Designing a minibinder against an archaeal HEPN domain protein

The target is a HEPN domain-containing protein from Archaea.

Target sequence: MSTIEEAREELKRADHLIYVSLKYTRTCDIILNIFKRLIVAHEFAIDSSLDFFKNKKNSNVSVPDSKTSKAELLLKLKKNYKPHIDAYFLMKKIENSDFDRREEYRKHVTMISKIEPDKDYEVDVPKVMDFFEKTKEFVSLVEEDIS

Starting binder sequence: QPVDLDKFTEKDFLTFARIGEKYPEFREAWRRFKGSEDPESTLRRFLDAAYRGKRRYRGDRDMAEFERIYNIHMRN

Predicted structure:
């Protein structure tokens, strides 16, 4: 199983959700589905990177079972992945938080995620694009590093 | 049979949303469209389901507007 290829497949699904579904549907439901694709893409890339470390050098690395612990381990092994690991945790928090819907079906559709009791995080279309581009950067970085 | 999404205006989609969210019998078809990776097919299924059920909601302004939109784009 090529986990980096699976990350690329999730990015293709996100691309379609962005340029086909979100273009016309303009719902928070699509924004969440894009986030799900990007989170899974991160998880495949993290797995691919951890498999690379496990199979090289002194393979004393014990890969934990949880997705959170895997991401934390990878950050210890590759400090330069920190911006991407931080984005992964932020997206997971956004996806798991309650949210309000603003301007659905309109071009300024916004998911207002209640990531903390006194802090809202607004996800509009430009923000979705930023997360998408950053996720593509992470997948490309991992692909380069494991080749 | 997929529908061309470019046929519909922003105002049309707001009308569809009101119908899909107001009436329980259309809510599942609307839900499937709202998050769909295949909006052309799922919108078509919603539109056809709402059109088949329209007589139950005679007198509803939103349903009357929906029927107008449907007749313009789906029957001509």

All structures and binding effects described here are computed predictions, not measurements.

1. What does G35S/P39A do on either side of the loop joining binder helices 2 and 3? Result: a large predicted loss, and the starting design stays. Gly35 makes a backbone hydrogen bond to target Asn33, and Pro39 rests against target Val20, but the variant has no reliable pose. Glycine permits unusual backbone angles and proline restricts them, so either mutation may disturb the turn.

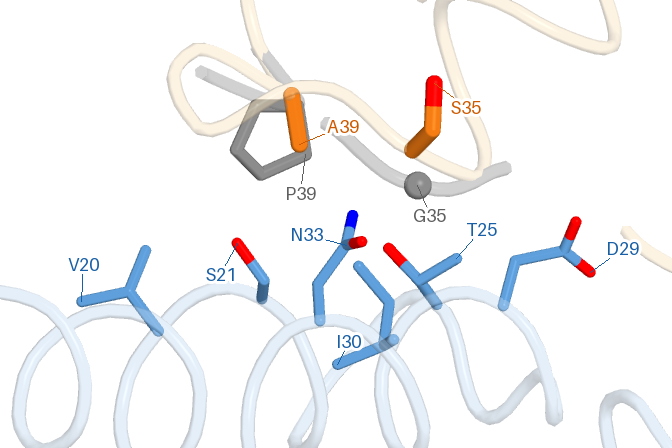
G35S/P39A laid onto the earlier pose near target Val20 and Asn33, with old side chains gray, new ones orange and target residues blue. Here and below, any dashes link polar atoms that lie close in one sampled model; only those that persist from model to model count as bonds in the text.

2. How does the binder take A17Y/E37D, in helix 1 and that same loop? Result: the predicted loss is large, and neither mutation is kept. Binder Ala17 sits against target Tyr105, while binder Glu37 forms a salt bridge with target Arg13. The variant cannot be placed confidently. Tyrosine may crowd Tyr105, or the shorter aspartate may fall short of Arg13.

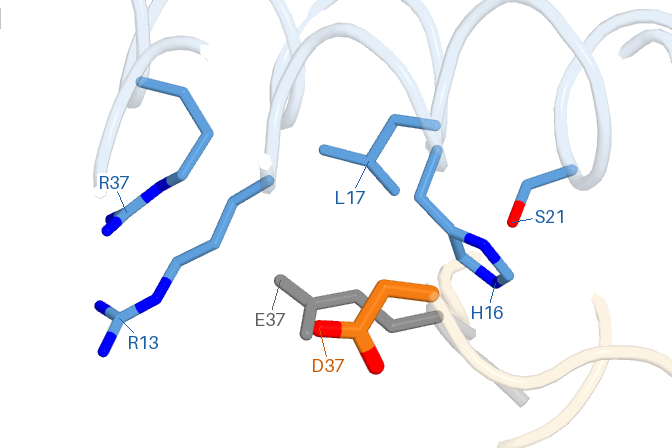
E37D beside target Arg13, His16, Leu17 and Ser21.

3. What comes of K34R/R45E, in helices 2 and 3? Result: a predicted gain, making this the best design so far. Arg34 keeps the lysine's salt bridge to target Asp29 and backbone hydrogen bond to target Thr27. It adds a salt bridge to target Glu104 and a hydrogen bond to target Tyr105, though target Arg101 remains an unfavorable positive neighbor. Arginine's broad tip can serve several partners, a plausible source of the gain. Position 45 has no steady contact either way, but its share is not isolated.

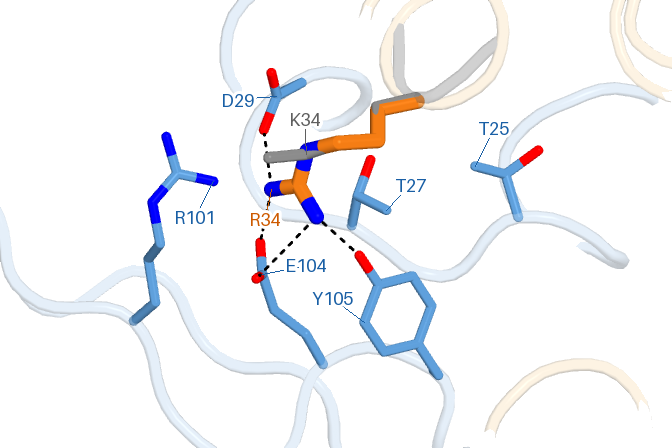
K34R among target Thr27, Asp29, Arg101, Glu104 and Tyr105.

4. What about G35L/P39Y, with bigger side chains flanking the loop? Result: a large predicted loss, so both are dropped. Gly35 bonds to target Asn33 and Pro39 now lies against target Val20 and Ser21, whereas the variant finds no dependable pose. Small and bulky replacements have both fared badly, which suggests that backbone shape matters here.

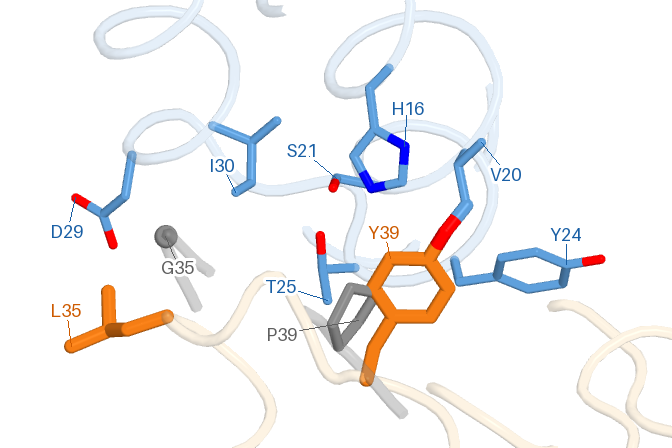
G35L/P39Y near target Val20, Ser21, Asp29 and Ile30.

5. How does E10Q/E37R fare, replacing glutamates in helix 1 and the loop? Result: the prediction is a large loss, and the best design so far stands. Glu10 pairs with target Arg26 and Arg106, and Glu37 with target Arg13. The variant's position is uncertain, but glutamine cannot form salt bridges, and arginine at 37 would probably repel Arg13.

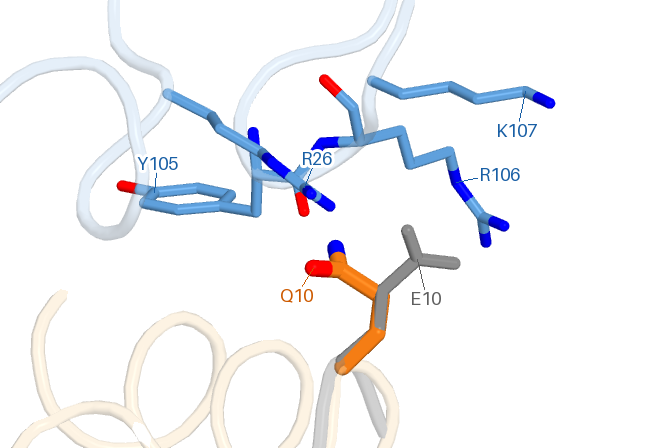
E10Q laid onto the earlier pose, near target Arg26 and Arg106.

6. What follows from T9E/F33W, just before helix 1 and within helix 2? Result: a predicted gain, and both mutations carry forward. Binder Phe33 touches only target Thr25, while Trp33 also reaches target Tyr24 and Tyr105. The larger ring system seems to fill the space between them better. Neither Thr9 nor Glu9 has a lasting target contact, although an indirect contribution is possible.

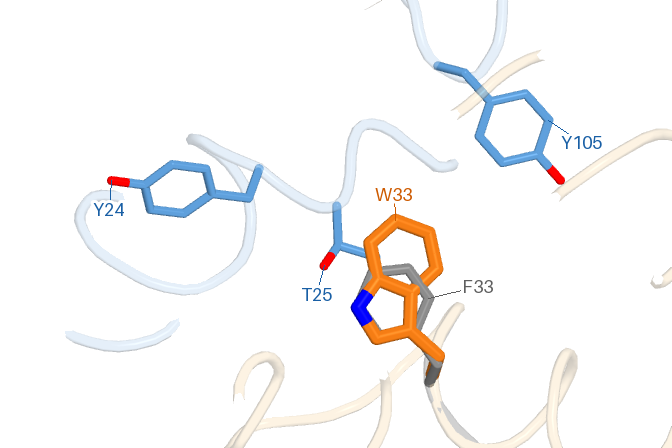
F33W with target Tyr24, Thr25 and Tyr105.

7. What happens with D6S/A17V, in the opening loop and helix 1? Result: this pair brings a large predicted loss and is discarded. Asp6 lies against target Tyr24 and hydrogen-bonds to it, and binder Ala17 touches target Tyr105. No trustworthy pose emerges for the variant. Serine may be too short for Tyr24, while branched valine suits helices less well and may crowd Tyr105.

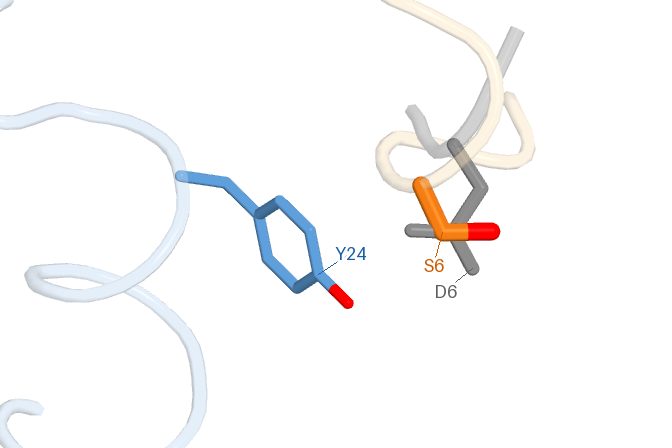
D6S next to target Tyr24.

8. How does R34S/E37Q, which removes charges from helix 2 and the loop, compare? Result: a large predicted loss, leaving the best design so far unchanged. Arg34 bridges target Asp29 and Glu104, and Glu37 pairs with target Arg13. The variant lacks a convincing pose. Neither replacement can form those salt bridges, and little serine probably leaves a gap as well.

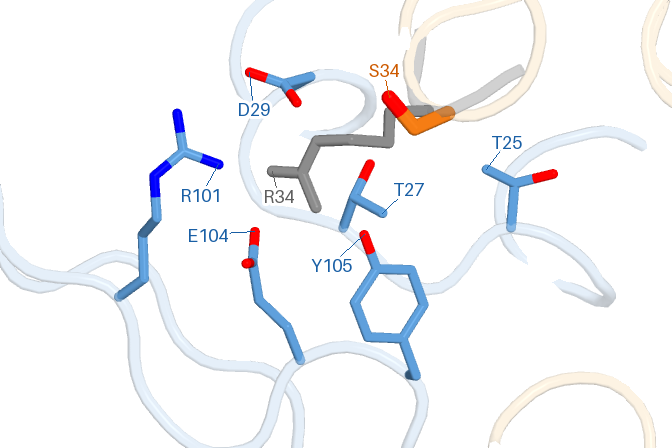
R34S near target Asp29, Glu104 and Tyr105.

9. What is the effect of W33F/G35R, both in helix 2? Result: a large loss is predicted, so Trp33 and Gly35 stay. Back as phenylalanine, binder residue 33 keeps target Thr25 but gives up target Tyr24 and Tyr105. Arg35 retains the backbone bond to target Asn33 and adds nothing. The smaller ring probably costs something, and a side chain at 35 may strain the end of the helix.

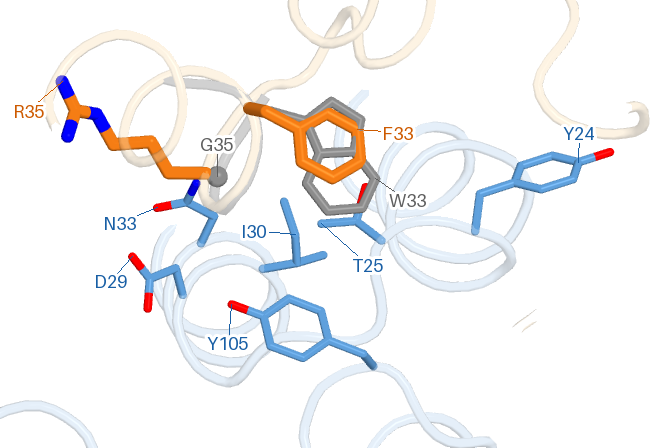
W33F/G35R near target Tyr24, Thr25, Asn33 and Tyr105.

10. What do methionines in helix 2 and the loop, W30M/E37M, bring? Result: a predicted gain, and a new best design so far. Met37 trades the salt bridge for packing against target Arg13 and His16, keeping its contact with target Leu17 and its backbone bond to His16. Met30 only grazes target Tyr105, which loses hydrogen bonds from binder Trp30 and Glu21. Binder Trp33 leaves target Tyr24 but gains a hydrogen bond to target Thr25. The new contacts may outweigh those lost, though neither mutation can be credited alone.

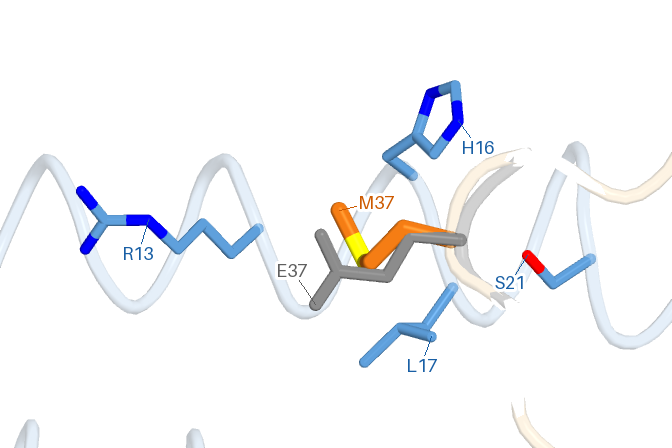
E37M beside target Arg13, His16 and Leu17.

11. What does L5F/R34F, putting aromatic rings in the opening loop and helix 2, do? Result: a large predicted loss, and neither is adopted. Leu5 rests on target Tyr24, and Arg34 engages target Asp29, Glu104 and Tyr105. The variant cannot be positioned with confidence. Phenylalanine offers those acidic residues neither charge nor hydrogen bonds, a likely problem whatever happens at position 5.

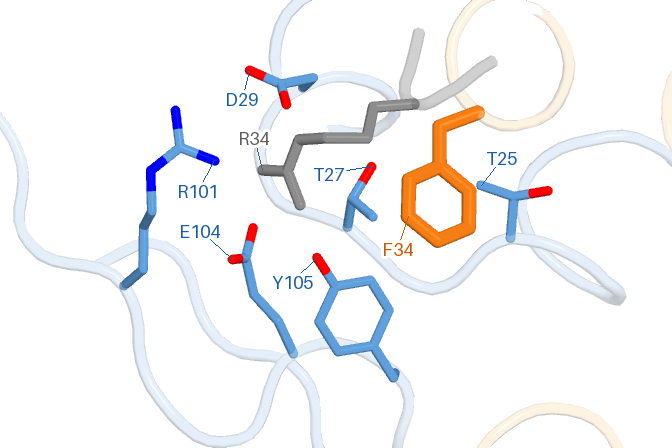
R34F among target Asp29, Glu104 and Tyr105.

12. How about G35L/S36W, where helix 2 meets the loop? Result: the pair is set aside after a large predicted loss. Gly35 and Ser36 hydrogen-bond through the backbone to target Asn33 and Ser21 respectively, and the variant has no clear pose. Such bonds need a close approach, which bulky side chains may prevent.

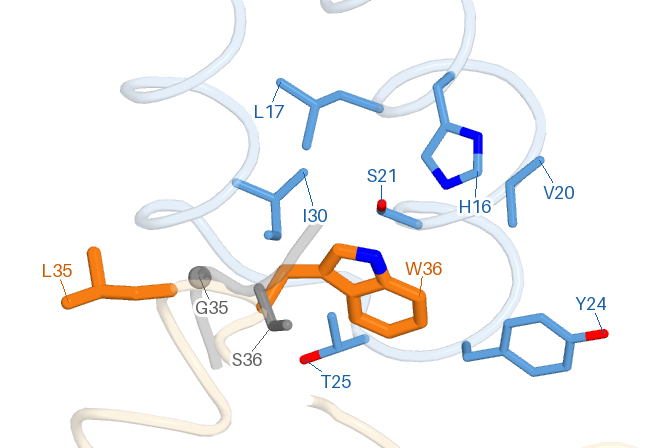
G35L/S36W near target Val20, Ser21 and Ile30.

13. What happens when F13N/L14K makes part of helix 1 polar? Result: a large predicted loss, so the best design so far holds. Binder Phe13 and Leu14 both press against target Tyr105. The variant's placement is unreliable, but an amide and a charged amine are probably poor substitutes for a greasy surface around that ring.

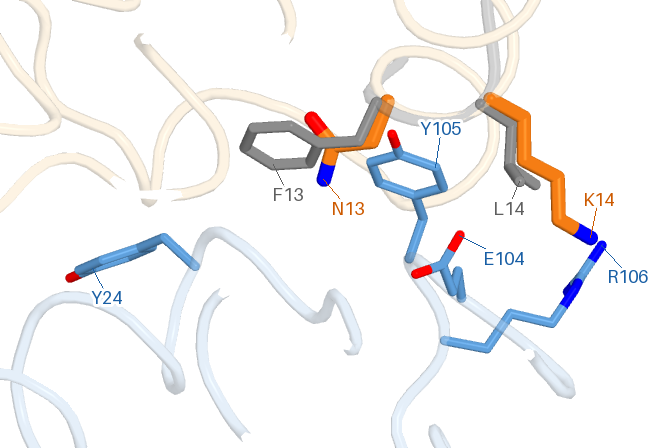
F13N/L14K laid onto the earlier pose, near target Tyr105.

14. Where does E10D/D38V, in helix 1 and the loop after helix 2, lead? Result: to a large predicted loss, and both are left behind. Glu10 reaches target Arg26 and Arg106, while Asp38 only brushes target Ser21. The variant yields no credible pose. Aspartate may lack the reach at 10, and valine could upset the loop's shape despite how little Asp38 touches.

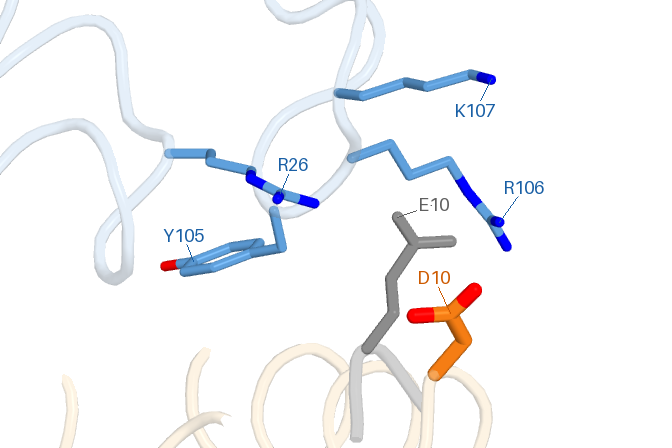
E10D laid onto the earlier pose, near target Arg26 and Arg106.

15. What does L5N/L14M, in the opening loop and helix 1, change? Result: the predicted loss is large, and the leucines stay. Asn5 still touches target Tyr24 and Met14 still touches target Tyr105, but binder Glu10 loses its salt bridge to target Arg26. That may contribute, though the contacts do not fully explain so large a drop.

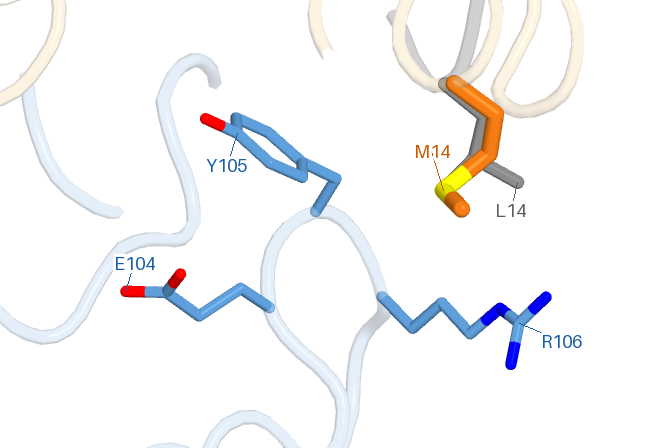
L14M beside target Glu104, Tyr105 and Arg106.

16. How does E10D/M37Q, in helix 1 and the loop after helix 2, perform? Result: a predicted loss, clear but not large, and it is not kept. Asp10 holds target Arg26 but loses target Arg106, consistent with its shorter reach. Gln37 still packs against target Arg13 and Leu17 and adds hydrogen bonds to target Arg13, His16 and Ser21. Binder Phe13 also gains contact with target Tyr24. These additions apparently cannot offset the lost salt bridge and lost packing on His16.

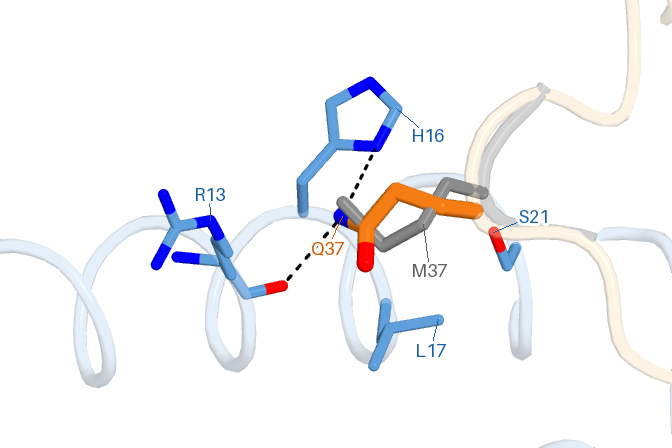
M37Q with target Arg13, His16, Leu17 and Ser21.

17. What if R34K/M37E restores the starting residues at those positions? Result: no clear predicted change, so Arg34 and Met37 remain. Lys34 keeps its salt bridge to target Asp29 but loses target Glu104 and Tyr105. Glu37 regains the salt bridge to target Arg13 while packing less widely. The effects may cancel or both be small, which cautions against crediting the earlier gains to Arg34 and Met37 alone.

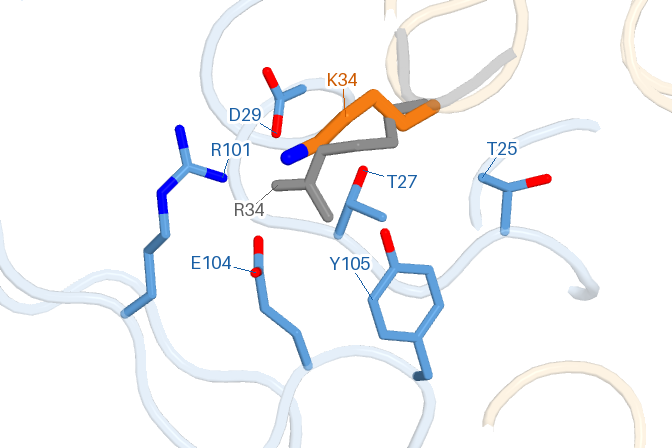
R34K near target Asp29, Glu104 and Tyr105.

18. What comes of D6N/F13Y, in the opening loop and helix 1? Result: predicted binding is about level, and the best design so far stays. Asn6 preserves the packing and hydrogen bond with target Tyr24, and binder Tyr13 meets target Tyr105 as phenylalanine does. Position 6 seems not to need a charge, and position 13 appears to tolerate an added hydroxyl.

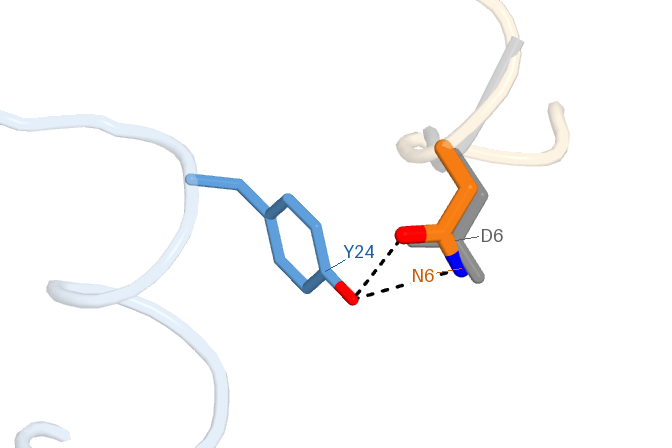
D6N beside target Tyr24.

The overall best comes from trial 10 and carries T9E/W30M/F33W/K34R/E37M/R45E. It shows a large predicted gain over the start, with a confidently modelled interface.

Final binder sequence: QPVDLDKFEEKDFLTFARIGEKYPEFREAMRRWRGSMDPESTLREFLDAAYRGKRRYRGDRDMAEFERIYNIHMRN

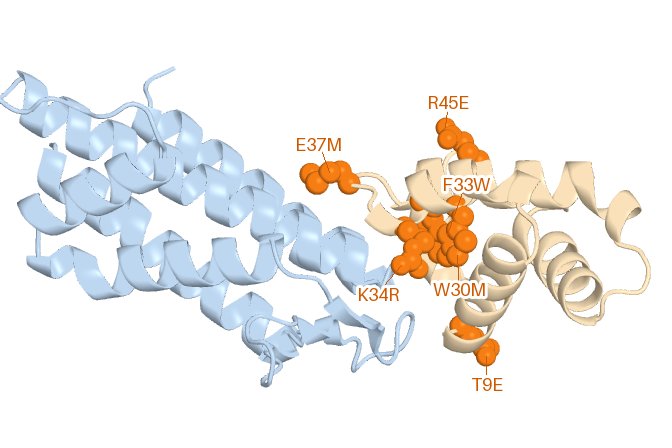
The final complex, with the target pale blue, the binder pale orange and side chains that differ from the start as orange spheres.

So what does this target want? Every trial pairs mutations, so lessons about single positions are inferences. The predictions favor surrounding target Tyr105 with an aromatic ring at binder position 13, leucine at 14, a small alanine at 17 and tryptophan at 33, which also bonds to target Thr25. Target Tyr24 is best met by leucine at 5 and aspartate or asparagine at 6.

For charge, they favor glutamate at binder position 10, long enough to reach target Arg26 and Arg106, and a long positive side chain at 34 facing target Asp29. Arginine there also reaches target Glu104, though lysine holds level when paired with Glu37. At binder position 37, methionine and glutamate both suit the patch around target Arg13, His16 and Leu17.

The predictions also favor keeping binder Gly35, Ser36 and Pro39, which lay the turn against target Asn33, Ser21 and Val20. They weigh against replacing Gly35, shortening or neutralizing Glu10, removing the charge at 34, enlarging Ala17, putting arginine at 37, and making positions 13 and 14 strongly polar.